# An antibody Fv at the C-terminus of an acyl carrier protein

The starting design is an antibody Fv that sits over the last helix and C-terminal tail of an acyl carrier protein from Actinomycetes.

Target: MSTQLTLDELKEFLARAVGEDESVDLDGDVLDTNLMDLGFDSLAIIDTTSRLERHFKIKIPESAAADIETPRHLLDLVNQQVALAGSTV

Starting design: VH: QVQLVQSGAEVKKPGASVKVSCKASGYTFEDSRINWMRQAPGQGLEWMGWINTFDGDTTYADKFQGRVTFTLDTSISTAYMELSRLRSDDTAVYYCARYPLSVLSLEDLNEIWGQGTLVTVSS VL: DVVMTQSPLSLPVTLGQPASISCRSSQSLDFYDGKNLLHWYLQKPGQSPQLLIYLASYRFSGVPDRFSGSGSGTDFTLKISRVEAEDVGVYYCMQGLQLPPTFGQGTKLEIK

Binder residues carry H: or L: for the heavy or light chain and are numbered sequentially along each; target residues have no prefix. All structures and binding changes described here are computed predictions, with no measurement behind them.

CDR-L1 lies along the helix, with L:Y32 hydrogen bonding to D76 and L:L37 resting on A83. The heavy chain holds the loop from K57 to P61 and reaches across to Q81 and L84. The terminal V89 tucks between the two variable domains. This design is the current lead at the outset.

## The rim of the site and the K57 backbone

Candidate 1 changes T to S at position H:59, which has no consistent target contact, and L to D at position L:55, which grazes A83, L84 and S87. It is predicted to bind more weakly and yields no reliable pose. A carboxylate beside a largely nonpolar helix end may be costly to desolvate, although neither substitution is tested alone.

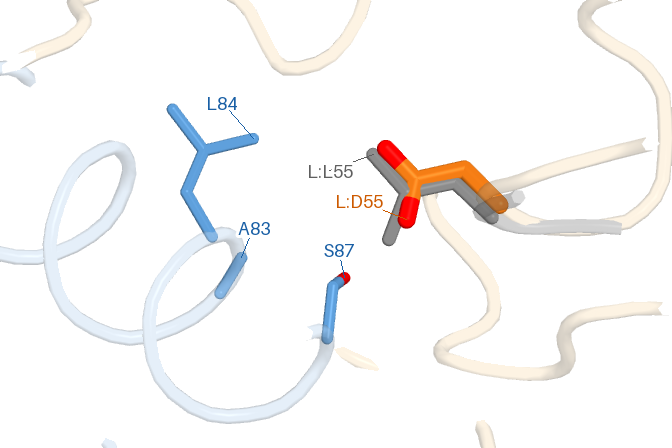
L to D at position L:55, overlaid on the lead's pose near A83, L84 and S87, with the old side chain gray, the new one orange and target residues blue. Each close-up shows one of several predicted models, with close polar atoms joined by dashes; the discussion ignores those that don't recur across predictions.

Candidate 2 combines S to W at position H:105, in marginal contact with Q80, and L to V at position L:55, beside the helix end. The pair is predicted to be deleterious. With no dependable pose, crowding by tryptophan and the shorter reach of valine remain only possibilities.

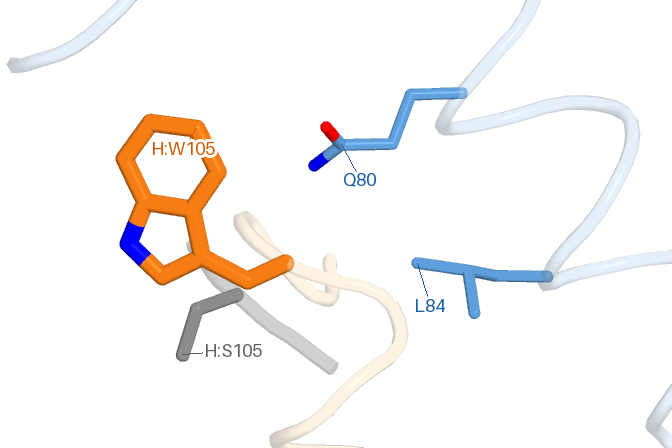
S to W at position H:105, overlaid on the lead's pose near Q80 and L84.

In candidate 3, R to T at position H:33 replaces a hydrogen bond donor to the K57 backbone, and H to F at position L:39 replaces a ring lying against S87. A loss is predicted. The complex cannot be placed with confidence, but threonine is probably too short to reach K57, and phenylalanine offers the polar tail no hydrogen bonding group.

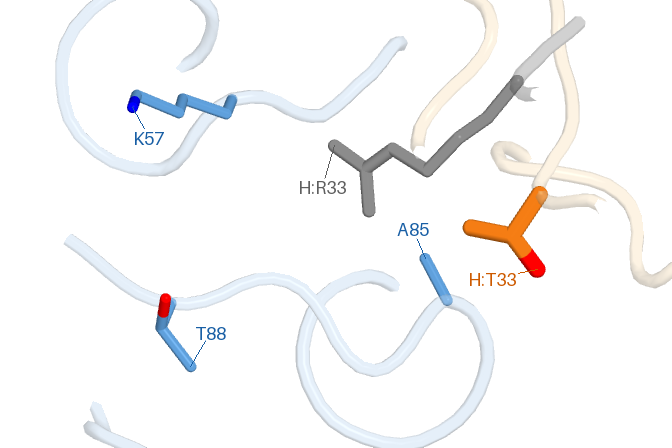
R to T at position H:33, with K57, A85 and T88.

Candidate 4 alters the same K57 partner by itself, with R to H at position H:33. It is expected to be a weaker binder. Its pose is uncertain, but the result suggests that being able to donate a hydrogen bond is not enough here: arginine's length or charge seems to matter.

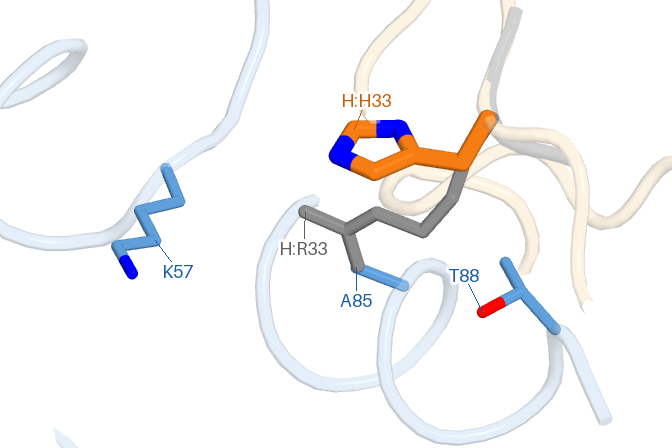
R to H at position H:33, overlaid on the lead's pose near K57, A85 and T88.

Candidate 5 makes T to R at position H:59, which lacks a steady partner, and L to F at position L:37, which rests on A83. Binding is predicted to weaken, and no trustworthy pose emerges. Either larger side chain could crowd the interface. The starting design remains the current lead.

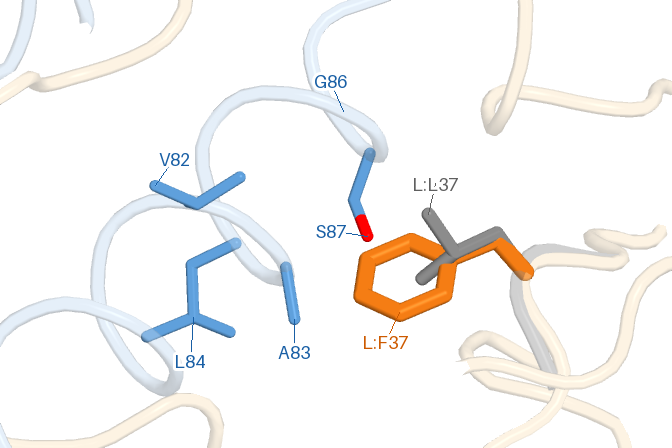
L to F at position L:37, overlaid on the lead's pose near V82, A83, L84, G86 and S87.

## The loop from K57 to P61

Candidate 6 pairs N to L at position H:52, which only brushes K57, with S to G at position H:102, which lies against K59 and P61. It is predicted to bind more tightly, and both substitutions pass into the current lead.

H:L52 now packs against K57, and the H:G102 backbone hydrogen bonds to Q81. Along the tail, H:E111 gains hydrogen bonds to T88 and the V89 backbone, and L:H39 to the G86 backbone, while H:V103 loses its packing on L84. Leucine plausibly suits the hydrocarbon stem of lysine, and glycine may let CDR-H3 settle closer, but their contributions cannot be separated.

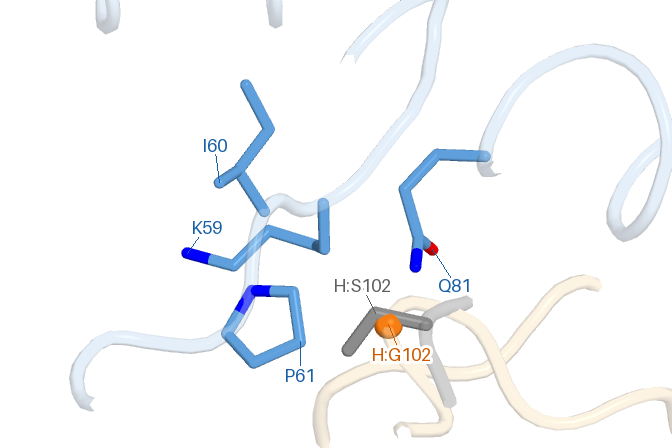
S to G at position H:102, with K59, I60, P61 and Q81.

Candidate 7 carries R to T at position H:33 and L to S at position H:104. In the current lead, the arginine bonds to the backbones of K57 and A85 and touches A85, while the leucine covers P61. The result is a predicted loss, with no well-defined pose. The shorter residues probably give up both polar reach and nonpolar cover.

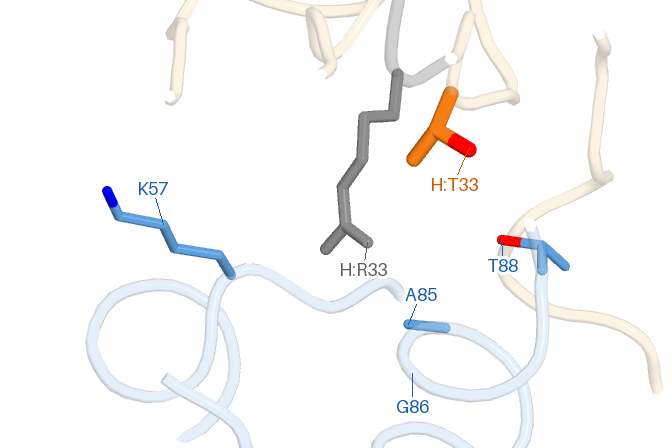
R to T at position H:33, with K57, A85, G86 and T88.

Candidate 8 introduces G to L at position H:102 and V to Q at position H:103, where both backbones hydrogen bond to Q81. It is predicted to bind more weakly. H:L102 meets P61 and H:Q103 meets L84, but neither keeps its bond to Q81. The added side-chain packing appears to be a poor exchange for close backbone contact.

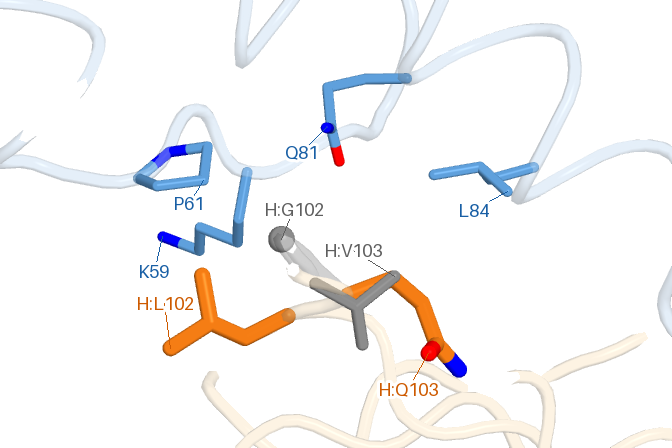
G to L at position H:102 and V to Q at position H:103, with K59, P61, Q81 and L84.

## CDR-H3 at the end of the helix

Candidate 9 changes Y to R at position H:99. The tyrosine hydrogen bonds to S87 and the L84 backbone and lies against L84, A85 and T88. The predicted gain is large, and this candidate becomes the current lead.

Arginine keeps the L84 bond and the A85 contact. Around it the tail changes partners: H:R33 bonds to S87 in place of A85, H:W50 takes over from H:N35 against V89, and H:E111 releases T88. A positive charge may suit the exposed carbonyls at a helix's C-terminal end, and removing the ring may let the tail sit better.

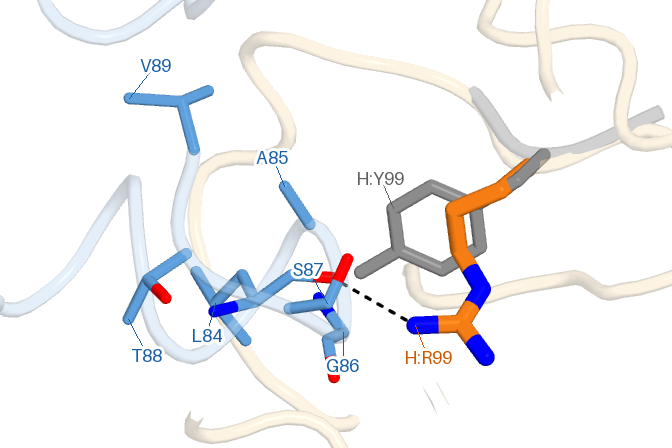
Y to R at position H:99, with the target from L84 to V89.

Candidate 10 makes L to Y at position H:52, against K57, and L to F at position H:101, against K59 and A85. It is expected to be a much weaker binder. Both rings keep those partners, yet the pose shifts, H:R33 loses its bonds to the K57 backbone and S87 side chain, and H:W50 leaves V89. The extra bulk seems to be accommodated at the neighbours' expense.

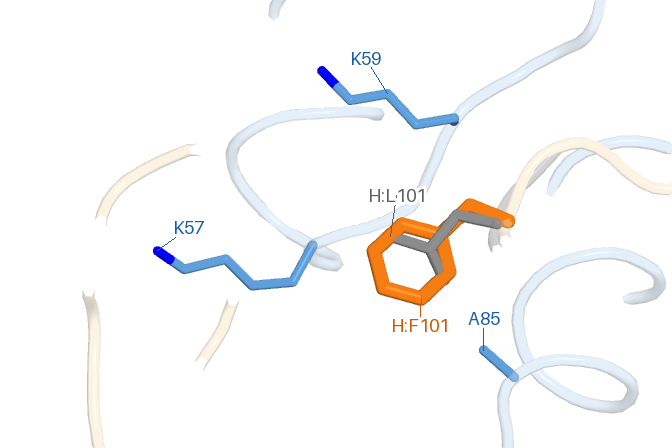
L to F at position H:101, with K57, K59 and A85.

## CDR-L1 along the helix

Candidate 11 combines Y to L at position L:32 with L to V at position L:37. The tyrosine touches Q4, L75, D76 and N79 and hydrogen bonds to D76; the leucine covers A83. The combination is predicted to be strongly deleterious. L:L32 retains only N79, L:V37 meets G86 instead of A83, and the heavy chain loses contacts with S87 and V89. Either substitution could be loosening the fit.

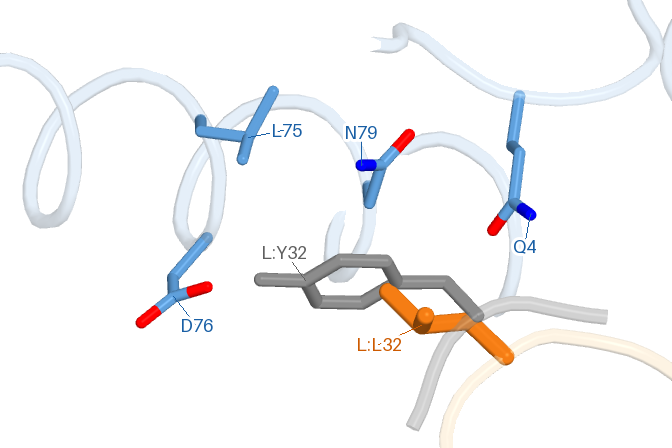
Y to L at position L:32, with Q4, L75, D76 and N79.

Candidate 12 changes only the residue on A83, through L to A at position L:37. It is predicted to bind far more weakly. Alanine makes no lasting contact, and the hydrogen bonds from L:H39 to G86 and from H:R33 to the S87 side chain disappear. Leucine apparently supplies the reach that the small A83 lacks, and may thereby help position the tail.

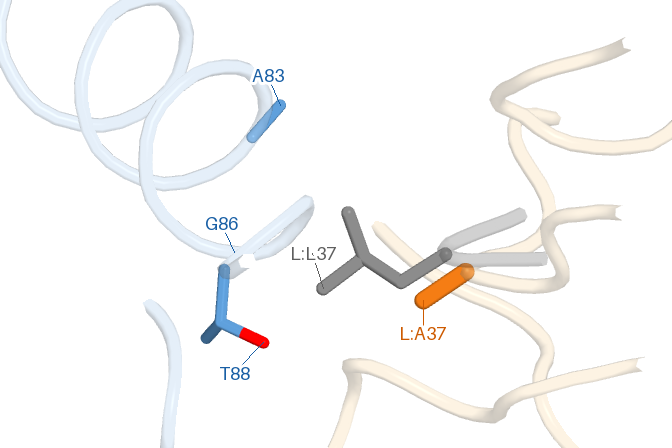
L to A at position L:37, with A83, G86 and T88.

## Between the target's loop and helix

Candidate 13 has G to N at position H:102, whose backbone bonds to Q81. A large loss is predicted. Asparagine leans on P61 and gives up that bond, although the H:L104 backbone gains one to Q80. Serine, leucine and asparagine all touch P61 without bonding to Q81, which suggests that a side chain here holds the backbone away from the helix.

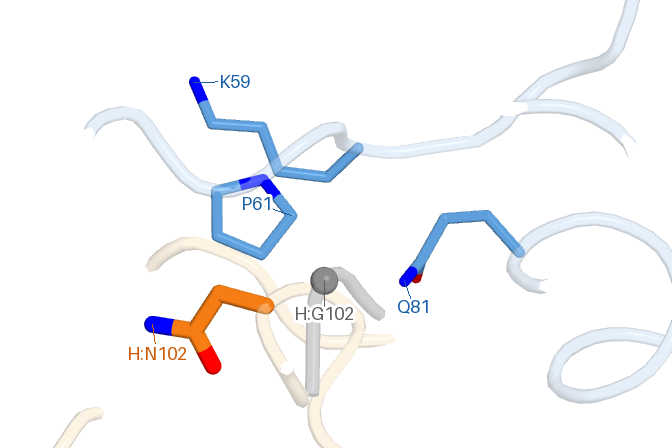
G to N at position H:102, with K59, P61 and Q81.

Candidate 14 brings L to W at position H:101, which contacts K59 and A85, and L to I at position L:37, which contacts A83. Much weaker binding is expected. Tryptophan lies along K57, I58 and K59 and leaves A85, while isoleucine touches A83 and G86. H:L52 parts from K57, and H:G102 from Q81. The indole may displace these neighbours, though isoleucine's branching could also contribute.

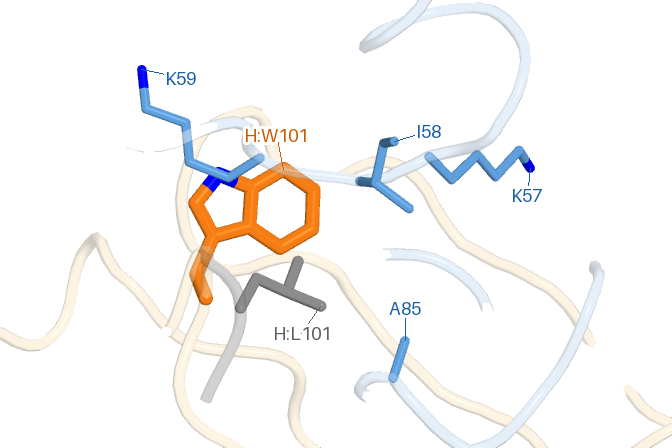
L to W at position H:101, with K57, I58, K59 and A85.

In candidate 15, L to P at position H:52 replaces a partner of K57, and R to K at position H:99 replaces the residue that bonds to the L84 backbone and touches A85. Together they are predicted to be highly deleterious. Proline scarcely reaches K57, and lysine keeps A85 without the L84 bond. Charge alone may not substitute for the guanidinium group, but proline could equally be distorting CDR-H2.

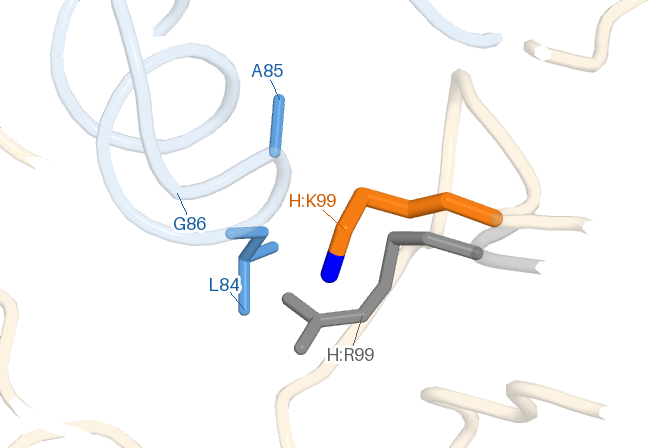
R to K at position H:99, with L84, A85 and G86.

## The light chain around N79 and A83

Candidate 16 makes Y to T at position L:32 and Y to N at position L:54. The first tyrosine contacts Q4, L75, D76 and N79 and bonds to D76; the second, in the framework, lies against A83, L84 and G86 and bonds to their backbones. The pair is predicted to be about neutral and is not carried forward.

Threonine keeps Q4 and N79, asparagine has no stable contact, and L:H39 gains packing against G86. The contacts do not explain why so much can be removed at so little predicted cost.

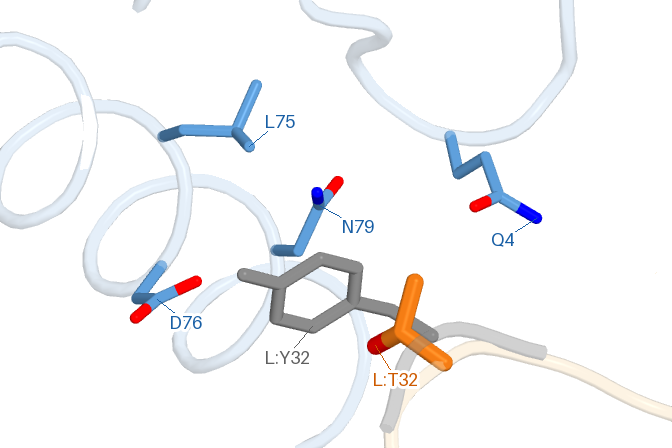
Y to T at position L:32, with Q4, L75, D76 and N79.

Candidate 17 joins K to L at position L:35, which skims A83, with A to G at position L:56, which has no persistent contact. It is predicted to bind more tightly and becomes the current lead. Neither position engages the target any more than before, although H:L109 now packs against L84. The effect may be indirect, through loop shape or local charge, and the contacts do not settle it.

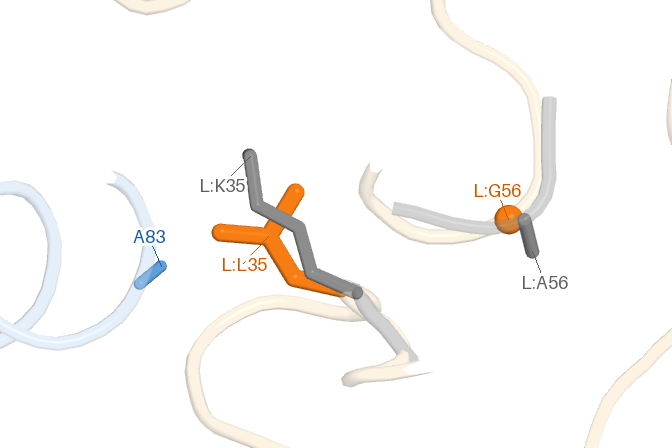
K to L at position L:35 and A to G at position L:56, with A83.

## The assembled interface

Candidate 17 ranks best overall and is expected to be a far stronger binder than the starting design. It carries N to L at position H:52, Y to R at position H:99, S to G at position H:102, K to L at position L:35 and A to G at position L:56.

Final design: VH: QVQLVQSGAEVKKPGASVKVSCKASGYTFEDSRINWMRQAPGQGLEWMGWILTFDGDTTYADKFQGRVTFTLDTSISTAYMELSRLRSDDTAVYYCARRPLGVLSLEDLNEIWGQGTLVTVSS VL: DVVMTQSPLSLPVTLGQPASISCRSSQSLDFYDGLNLLHWYLQKPGQSPQLLIYLGSYRFSGVPDRFSGSGSGTDFTLKISRVEAEDVGVYYCMQGLQLPPTFGQGTKLEIK

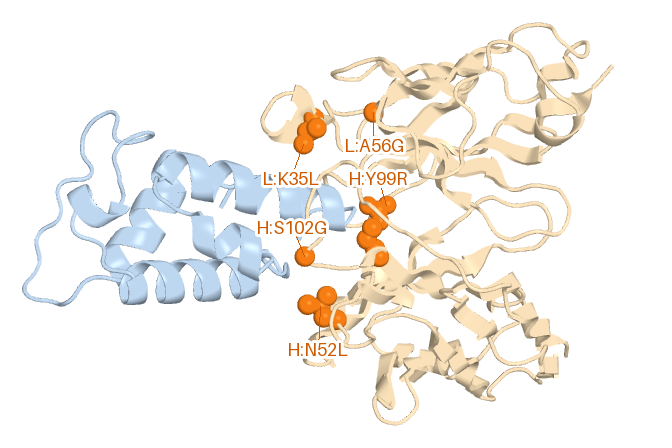
The final complex, with the target pale blue, the binder pale orange and side chains that differ from the start as orange spheres.

The predictions favor a binder that meets the target's exposed backbone with long, positively charged donors: arginine at H:99 for the helix end at L84, and arginine at H:33 between K57 and the tail. They also favor glycine at H:102, where the backbone approaches Q81, and leucine at L:37 over A83. Each of these preferences is supported by a single substitution.

Paired substitutions give less specific support for leucine at H:52 against K57, at H:101 against K59 and A85, and at H:104 against P61, and for L:L35 together with L:G56. The tyrosines at L:32 and L:54 appear replaceable, at least jointly by threonine and asparagine, despite their broad contacts.

The predictions disfavor shortening H:R33 or L:L37, adding a side chain at H:102, and combinations that put aromatic bulk at H:52 or H:101. Overall, they point to medium-sized aliphatic side chains that leave room for hydrogen bonds to the target's loop, helix end and tail.